Student: The target is a dihydroneopterin aldolase/epimerase domain-containing protein from a Rhodospirillaceae bacterium: MVCSSKVTIKDLSLEADIGSCNSKDNMQLVHLLDLSLVIDPSLVLIKNDGMELVFDYDPLIAKILQLSGECHYDTQERLLTRIIHACAGHAEIQRVTVNLRKTPVVNDGFLGLEVTVDNKYLDELRLAS

The starting design is a 69-residue minibinder: GEIDINIYGPPSEEEVLRIIEELVEAMNGRVVSVTKSEDEEDVIYNVFALMYTPRGPRLWRLRVRVPKQ

Computed backbone of the complex, before any changes:
Amino acid sequence: MVCSSKVTIKDLSLEADIGSCNSKDNMQLVHLLDLSLVIDPSLVLIKNDGMELVFDYDPLIAKILQLSGECHYDTQERLLTRIIHACAGHAEIQRVTVNLRKTPVVNDGFLGLEVTVDNKYLDELRLAS
Amino acid sequence: GEIDINIYGPPSEEEVLRIIEELVEAMNGRVVSVTKSEDEEDVIYNVFALMYTPRGPRLWRLRVRVPKQ
Repeated sequence: MVCSSKVTIKDLSLEADIGSCNSKDNMQLVHLLDLSLVIDPSLVLIKNDGMELVFDYDPLIAKILQLSGECHYDTQERLLTRIIHACAGHAEIQRVTVNLRKTPVVNDGFLGLEVTVDNKYLDELRLAS
Repeated sequence: GEIDINIYGPPSEEEVLRIIEELVEAMNGRVVSVTKSEDEEDVIYNVFALMYTPRGPRLWRLRVRVPKQ
């Protein structure tokens, strides 16, 4: 059995301009992100107390927020792809699950897309950069 | 390689196919084929796509799950 560690971020609100929201009389859509990052357990089960010994995800969160507000996106798929690419910039990450969704939709529900990529895909992205 | 995708909300099949195309294009690829199957809970779209990499095009399988009504 392989030991694994996961960092999760849930219900992160993104200031994103996605798609054609043309209604002036409707409530404004909220875009939410769940992010799950599989990392090496050695970055969690540390021997001494120190920030240099763990995966510092704060720069990644900052980058994601920057990307979400950077420009207009015609599609959720484009922003989601850019988020995966940002995750690939951190070699510590072995597997990424990104869930990008919007609310409210029909009956106050969510409409969204969840994509999981592993190190095979992430390594391809790392070679390209 | 293989990429797992879940689409939720009440999308039509037309919307699912658009999402697939847009995601593949965003990932610098092109859809080769889409086949449809299902189980008790989901409609399953098995997508084969050519993803362009520095080493040339690579074939990737995307497994897209959409919950049934």

Where do they meet?

Tutor: Every structure and outcome here is computed, and none is measured. The binder's first strand pairs with a target strand through backbone hydrogen bonds to Gly112, Glu114 and Thr116. The binder's helix lies against target Thr75, Glu77, Arg78 and Thr81, while binder residues from Pro54 to Trp60 meet the target helix running from Lys120 to Ala128. Each round mutates the best binder so far, called the reference, and is compared with it.

Student: The first round changes leucine 23 to methionine. Leu23, in the binder's helix, rests against target Glu77. Would this variant be preferred over the reference?

Tutor: No, the reference is predicted to bind better. The variant has no reliable bound position. Methionine is also hydrophobic, but its longer, unbranched chain may fit less snugly.

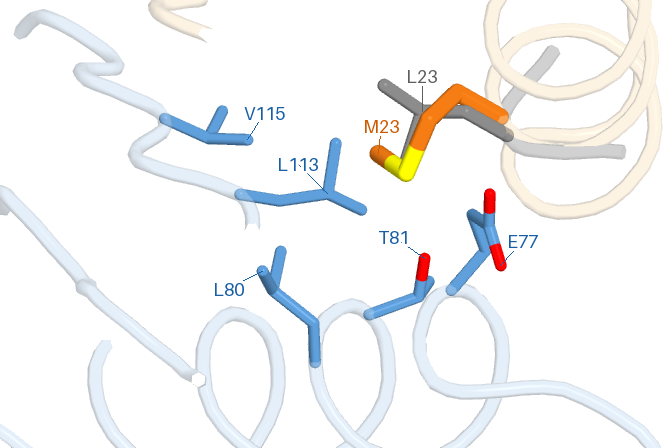
Leucine 23 to methionine near target Glu77, Leu113 and Val115, with the old side chain gray, the new one orange and target residues blue. These views use one predicted model apiece and draw its polar contacts as dashes; the text follows the consensus of the predictions, so the two can differ.

Student: Ile19, in the same helix, touches target Glu77 and Leu113. Does isoleucine 19 to asparagine make a better or a worse binder?

Tutor: A worse one, by prediction, and its placement becomes uncertain. A polar amide is probably a poor substitute for hydrocarbon beside the target's leucine.

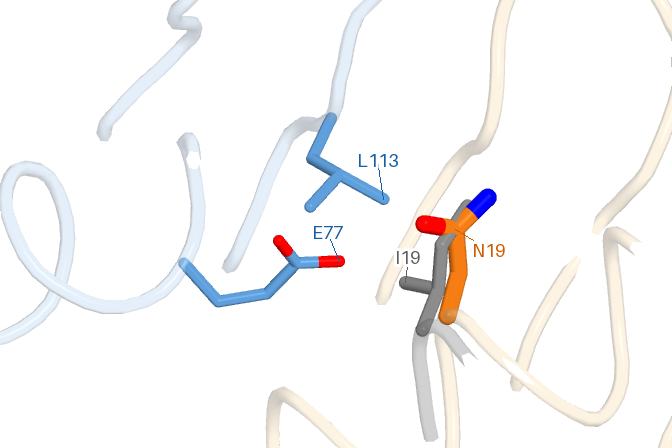
Isoleucine 19 to asparagine, with target Glu77 and Leu113.

Student: Thr53, in a binder loop, grazes target Glu124. How does threonine 53 to aspartate affect the favourability of binding?

Tutor: Predicted favourability goes down, and no dependable complex emerges. Aspartate would put a negative charge near the glutamate, so repulsion is a plausible cause.

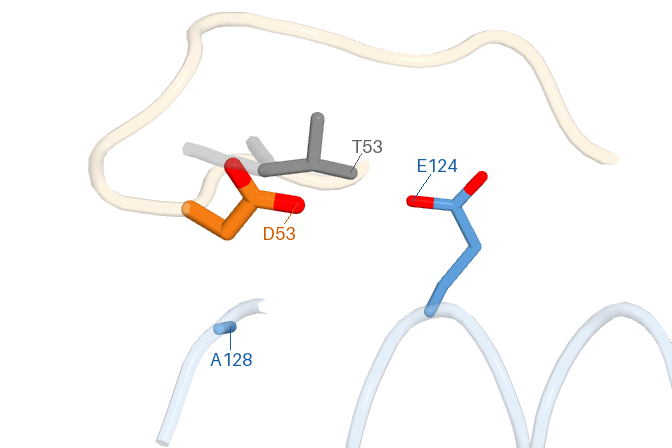
Threonine 53 to aspartate, with target Glu124 and Ala128.

Student: Now come isoleucine 19 to tryptophan and glutamate 22 to glutamine together. Ile19 touches target Glu77 and Leu113; Glu22 touches target Thr75 and the like-charged Glu77. Does the pair compromise recognition?

Tutor: Yes, predicted recognition suffers, and the binder cannot be placed with confidence. Tryptophan may be too bulky for isoleucine's space, but this round cannot separate the two mutations.

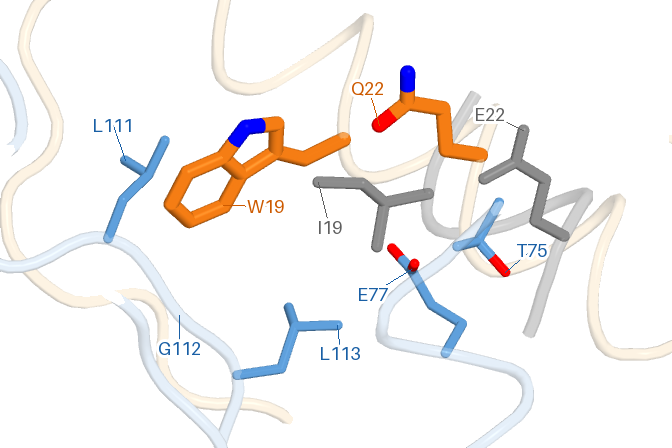
Isoleucine 19 to tryptophan and glutamate 22 to glutamine, with target Thr75, Glu77 and Leu113.

Student: On the binder's first strand, take aspartate 4 to glutamate with tyrosine 8 to phenylalanine. Asp4 pairs its backbone with target Thr116. Tyr8 does so with target Gly112, touches Glu114 and hydrogen-bonds to Asn99. Would this variant be preferred?

Tutor: Yes, it is predicted to bind better and becomes the reference. Both backbone pairings survive. Phe8 gives up the hydrogen bond to Asn99 and nestles among target Asn99, Arg101, Phe110, Gly112 and Leu113. Losing the hydroxyl may let the ring settle more closely, though either mutation could contribute.

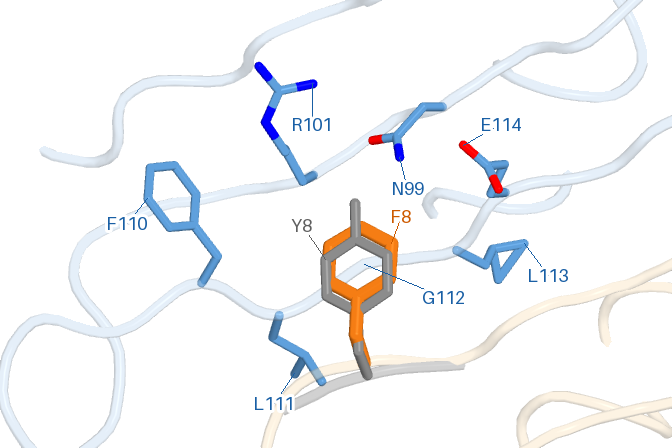
Tyrosine 8 to phenylalanine, with target Asn99, Arg101, Phe110 and Gly112.

Student: Neighbouring Ile7 only brushes target Gly112 and Leu113. Does isoleucine 7 to valine give a better or a worse binder?

Tutor: A far worse one in the predictions, with no trustworthy bound arrangement. Such light contacts don't explain so large a loss. Perhaps isoleucine's exact shape helps hold the binder's strand in position.

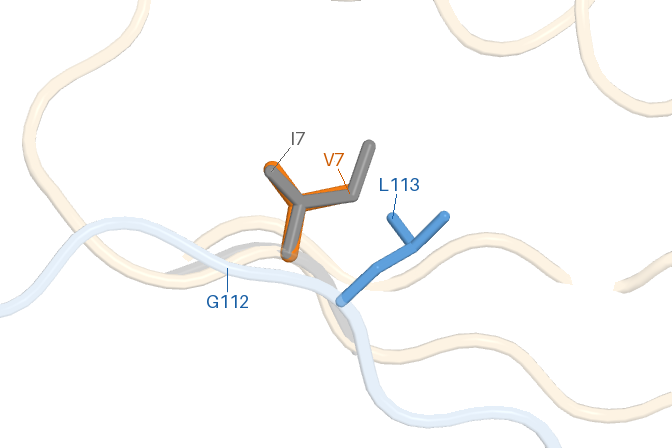
Isoleucine 7 to valine, with target Gly112 and Leu113.

Student: Back to Thr53, at the fringe of target Glu124. What does threonine 53 to phenylalanine do to the favourability of binding?

Tutor: It rises greatly in the model, and this becomes the reference. Phe53 lies against target Tyr121 and Glu124. Binder Leu23 also gains contact with target Leu113, and binder Arg55 with target Leu127. The ring likely covers surface that threonine leaves open, without aspartate's charge.

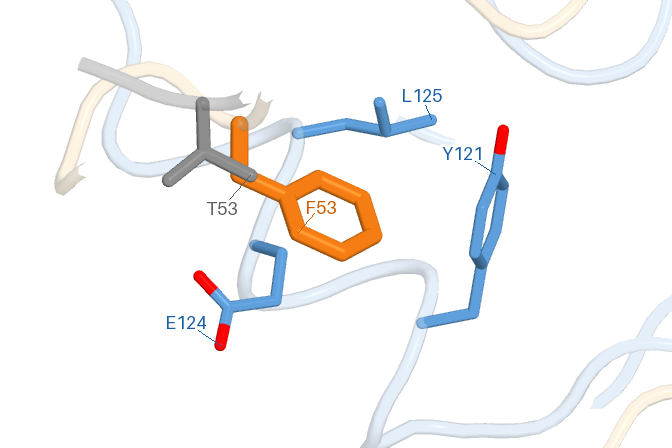
Threonine 53 to phenylalanine, with target Tyr121, Glu124 and Leu125.

Student: Ile5, on the pairing strand, sits against target Val115. Does isoleucine 5 to valine compromise recognition?

Tutor: No, predicted recognition is about the same, so the reference stays. Val5 still meets Val115, and binder Leu23 now reaches it too. Either branched hydrophobic residue seems sufficient.

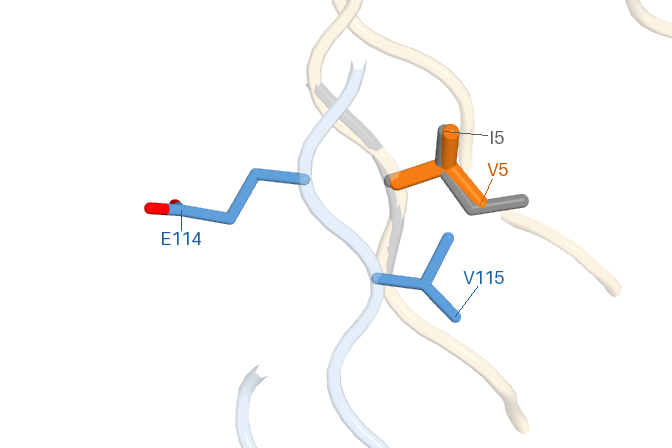
Isoleucine 5 to valine, with target Glu114 and Val115.

Student: Glu22 lies against target Thr75 and Glu77, sharing the latter's charge. Would a glutamate 22 to tryptophan variant be preferred?

Tutor: No, neither is predicted to bind better. Trp22 touches the same residues without the like charge. Binder Ile7 gains target Leu113, but binder Phe8 loses target Phe110 and binder Ile19 loses target Glu77, so the changes may cancel.

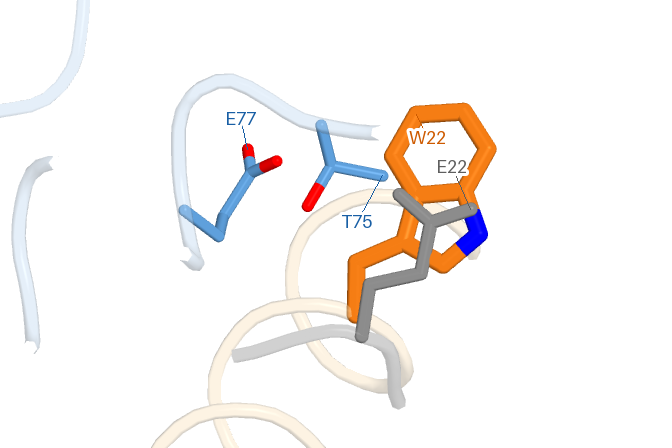
Glutamate 22 to tryptophan, with target Thr75 and Glu77.

Student: Asn6 pairs its backbone with target Glu114 and adds a side-chain hydrogen bond. Is the binder better or worse with asparagine 6 to threonine?

Tutor: Neither; predicted binding stays comparable. Thr6 keeps only the backbone pairing, which suggests the side-chain bond adds little.

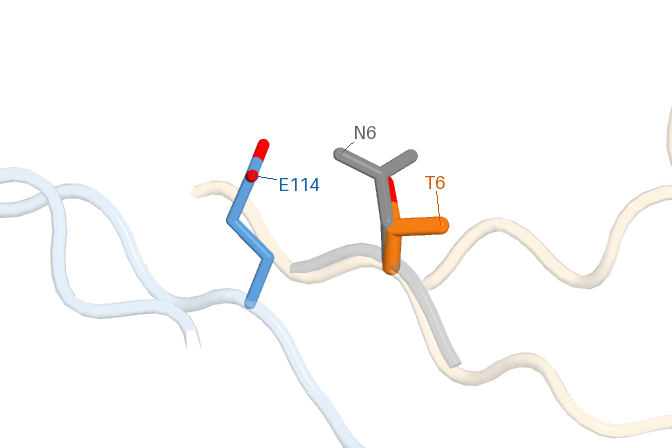
Asparagine 6 to threonine, with target Glu114.

Student: Ala26, in the binder's helix, touches target Glu77 and Arg78. How does alanine 26 to phenylalanine affect the favourability of binding?

Tutor: The computed favourability is essentially unchanged. Phe26 keeps those contacts and reaches target Thr81, while binder Glu22 comes away from target Thr75 and Glu77. The ring apparently trades one contact for another.

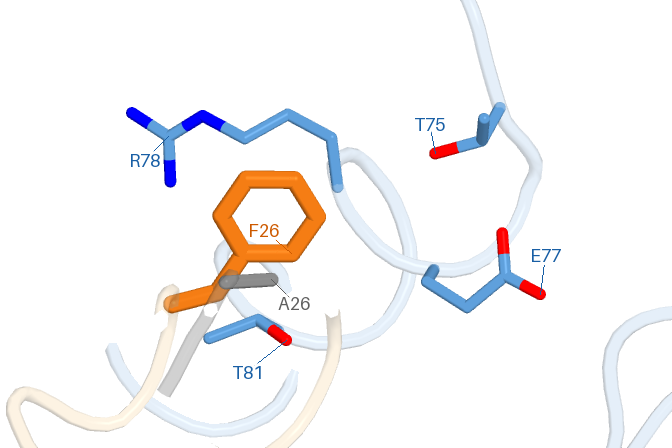
Alanine 26 to phenylalanine, with target Glu77, Arg78 and Thr81.

Student: Leu23 now rests against target Glu77 and Leu113. Does leucine 23 to glycine compromise recognition?

Tutor: Yes, severely, according to the prediction. Gly23 scarcely reaches Glu77. Binder Ile19 and Glu22 lose that residue too, although binder Ile7 and Ile19 gain target Leu113. Glycine probably leaves a hollow and loosens the helix. Taken with methionine, this suggests that leucine's shape matters as well as its bulk.

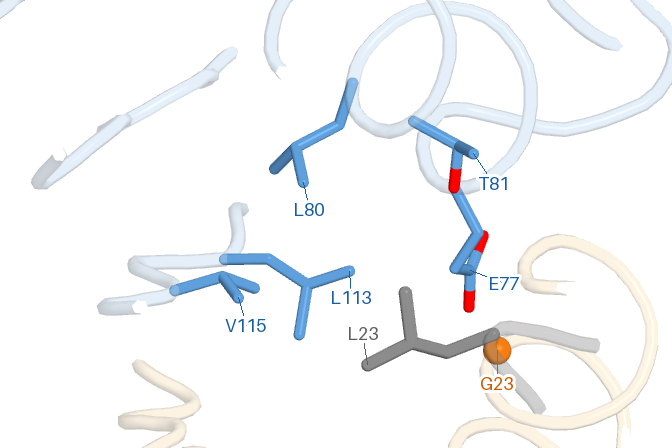
Leucine 23 to glycine, with target Glu77, Leu113 and Val115.

Student: Glu22 still sits by target Thr75 and the negative Glu77. Would glutamate 22 to arginine be preferred over the reference?

Tutor: No, the two are expected to bind about equally. Arg22 keeps both contacts and forms a salt bridge with Glu77. Binder Leu23 gains target Val115, but binder Ile19 loses target Glu77 and binder Ala26 loses target Arg78. Those losses may offset the bridge, or competing water may make it worth little.

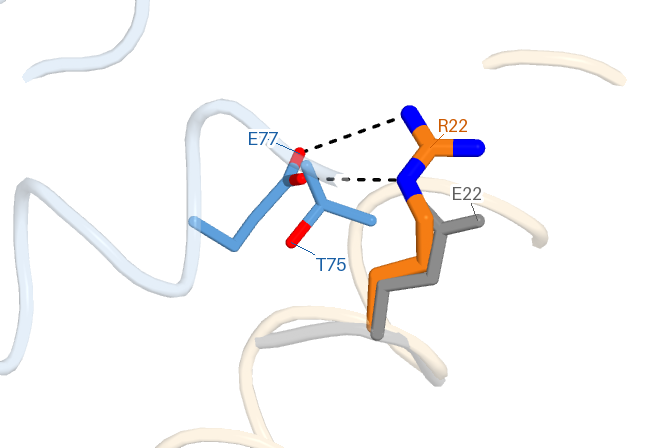
Glutamate 22 to arginine, with target Thr75 and Glu77.

Student: Return to Ile7, lightly touching target Gly112 and Leu113. Does isoleucine 7 to arginine make a better or a worse binder?

Tutor: A much worse one, as modelled, with no convincing placement. A long, charged chain probably suits this hydrophobic spot poorly, though valine shows that being hydrophobic is not enough.

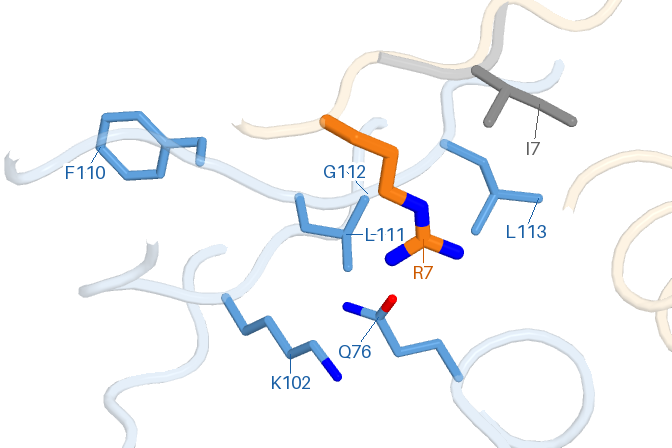
Isoleucine 7 to arginine, laid onto the reference's pose, with target Phe110, Leu111, Gly112 and Leu113.

Student: Next are isoleucine 7 to phenylalanine and methionine 27 to proline together. Ile7 skims target Gly112 and Leu113, and Met27, in the binder's helix, touches target Tyr121. What happens to the favourability of binding?

Tutor: It falls sharply in the prediction. Phe7 rests on Leu113, but Pro27 makes no lasting target contact. Despite some new contacts elsewhere, binder Phe8 loses target Arg101 and Phe110, and binder Asn6 loses its side-chain bond to target Glu114. The ring may displace the strand, and proline may distort the helix; neither can be blamed alone.

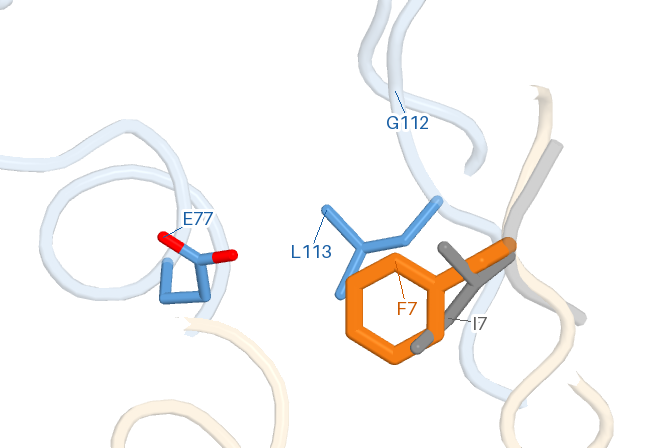
Isoleucine 7 to phenylalanine, with target Glu77, Gly112 and Leu113.

Student: Pro11, in the loop after the pairing strand, touches target Leu111. Does proline 11 to leucine compromise recognition?

Tutor: No, predicted recognition improves, and this becomes the reference. Leu11 keeps the Leu111 contact, binder Phe8 joins it there, and binder Pro10 gains target Val105 and Val106. Releasing proline's backbone constraint may let the loop settle onto this hydrophobic patch.

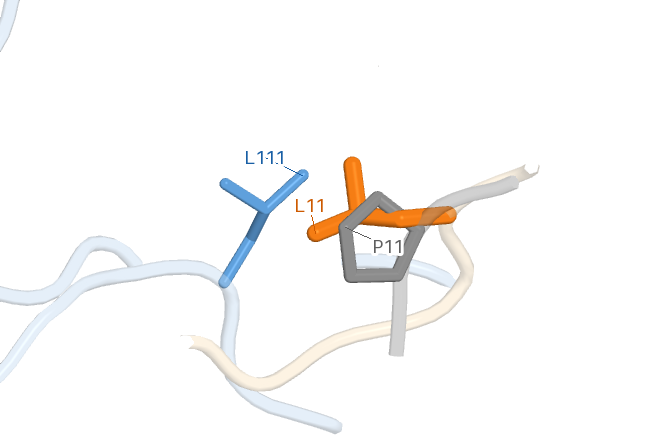
Proline 11 to leucine, with target Leu111.

Student: In this reference, Glu22 touches the like-charged target Glu77. Would a glutamate 22 to tyrosine variant be preferred?

Tutor: No, neither has a predicted advantage. Tyr22 touches target Thr75 as well as Glu77. With tryptophan and arginine also comparable, this position seems largely indifferent to charge and bulk.

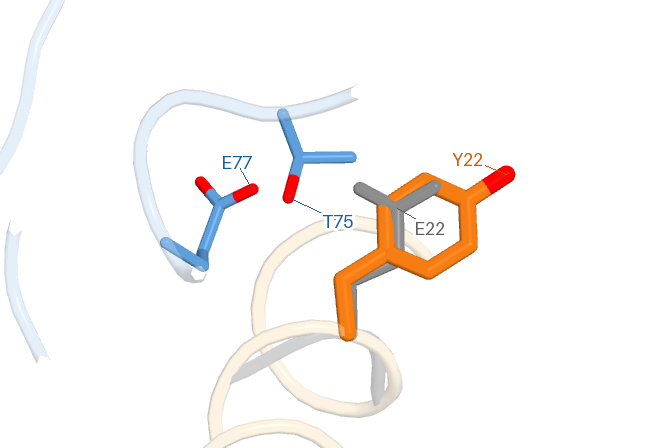
Glutamate 22 to tyrosine, with target Thr75 and Glu77.

Student: Asn6 holds target Glu114 through both backbone and side chain. Is the binder better or worse with asparagine 6 to histidine?

Tutor: Neither; it is predicted to stay comparable. Like threonine, His6 retains just the backbone bond, which appears to be enough.

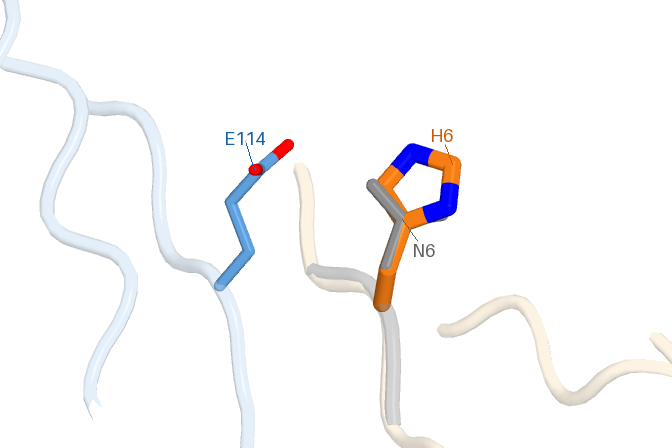
Asparagine 6 to histidine, with target Glu114.

Student: Glu4 pairs its backbone with target Thr116. How does glutamate 4 to aspartate, restoring the starting residue, affect the favourability of binding?

Tutor: Predicted favourability is about the same, and the reference stays. Asp4 makes the same backbone bond. This suggests that the earlier double mutation owes its gain mainly to Phe8.

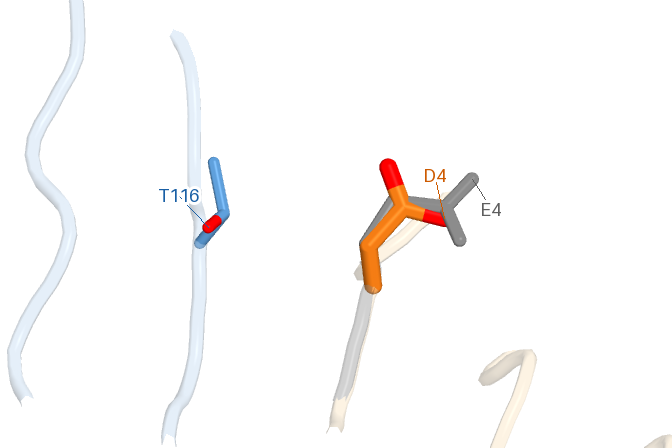
Glutamate 4 to aspartate, with target Thr116.

Student: Which design is best overall?

Tutor: The one carrying aspartate 4 to glutamate, tyrosine 8 to phenylalanine, proline 11 to leucine and threonine 53 to phenylalanine. Its interface is confidently modelled, and it is predicted to bind far better than the start. Its sequence is: GEIEINIFGPLSEEEVLRIIEELVEAMNGRVVSVTKSEDEEDVIYNVFALMYFPRGPRLWRLRVRVPKQ

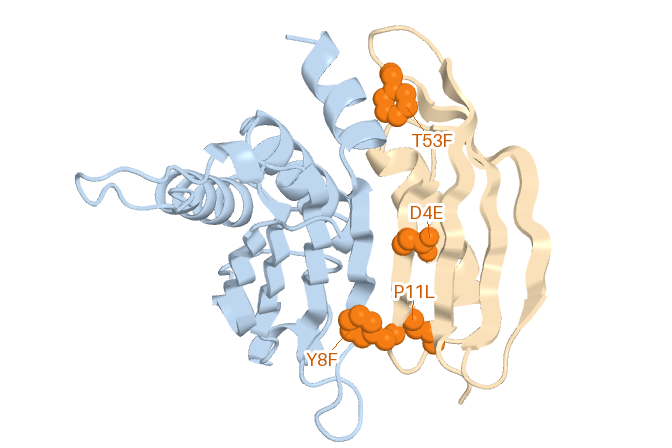
The whole final complex, with the target pale blue, the binder pale orange and side chains that differ from the start as orange spheres.

Student: So what does this target want from a binder?

Tutor: The predictions favor a strand paired with target Gly112, Glu114 and Thr116, flanked by well-fitted hydrophobic side chains. That means phenylalanine at binder position 8 beside target Arg101 and Phe110, leucine at 11 against target Leu111, and above all phenylalanine at 53 against target Tyr121 and Glu124. They also favor keeping the binder's branched Ile7, Ile19 and Leu23 near target Leu113 and Glu77.

Binder Ile3, Met27 and Trp60 meet target Tyr121, and binder Arg58 forms a salt bridge with target Glu124, though none of these is mutated alone. Binder positions 4, 5, 6, 22 and 26 tolerate the substitutions tried, with no predicted gain from an added salt bridge or ring. The predictions argue against a negative charge at 53, a polar residue at 19, methionine or glycine at 23, and even a small trim at 7.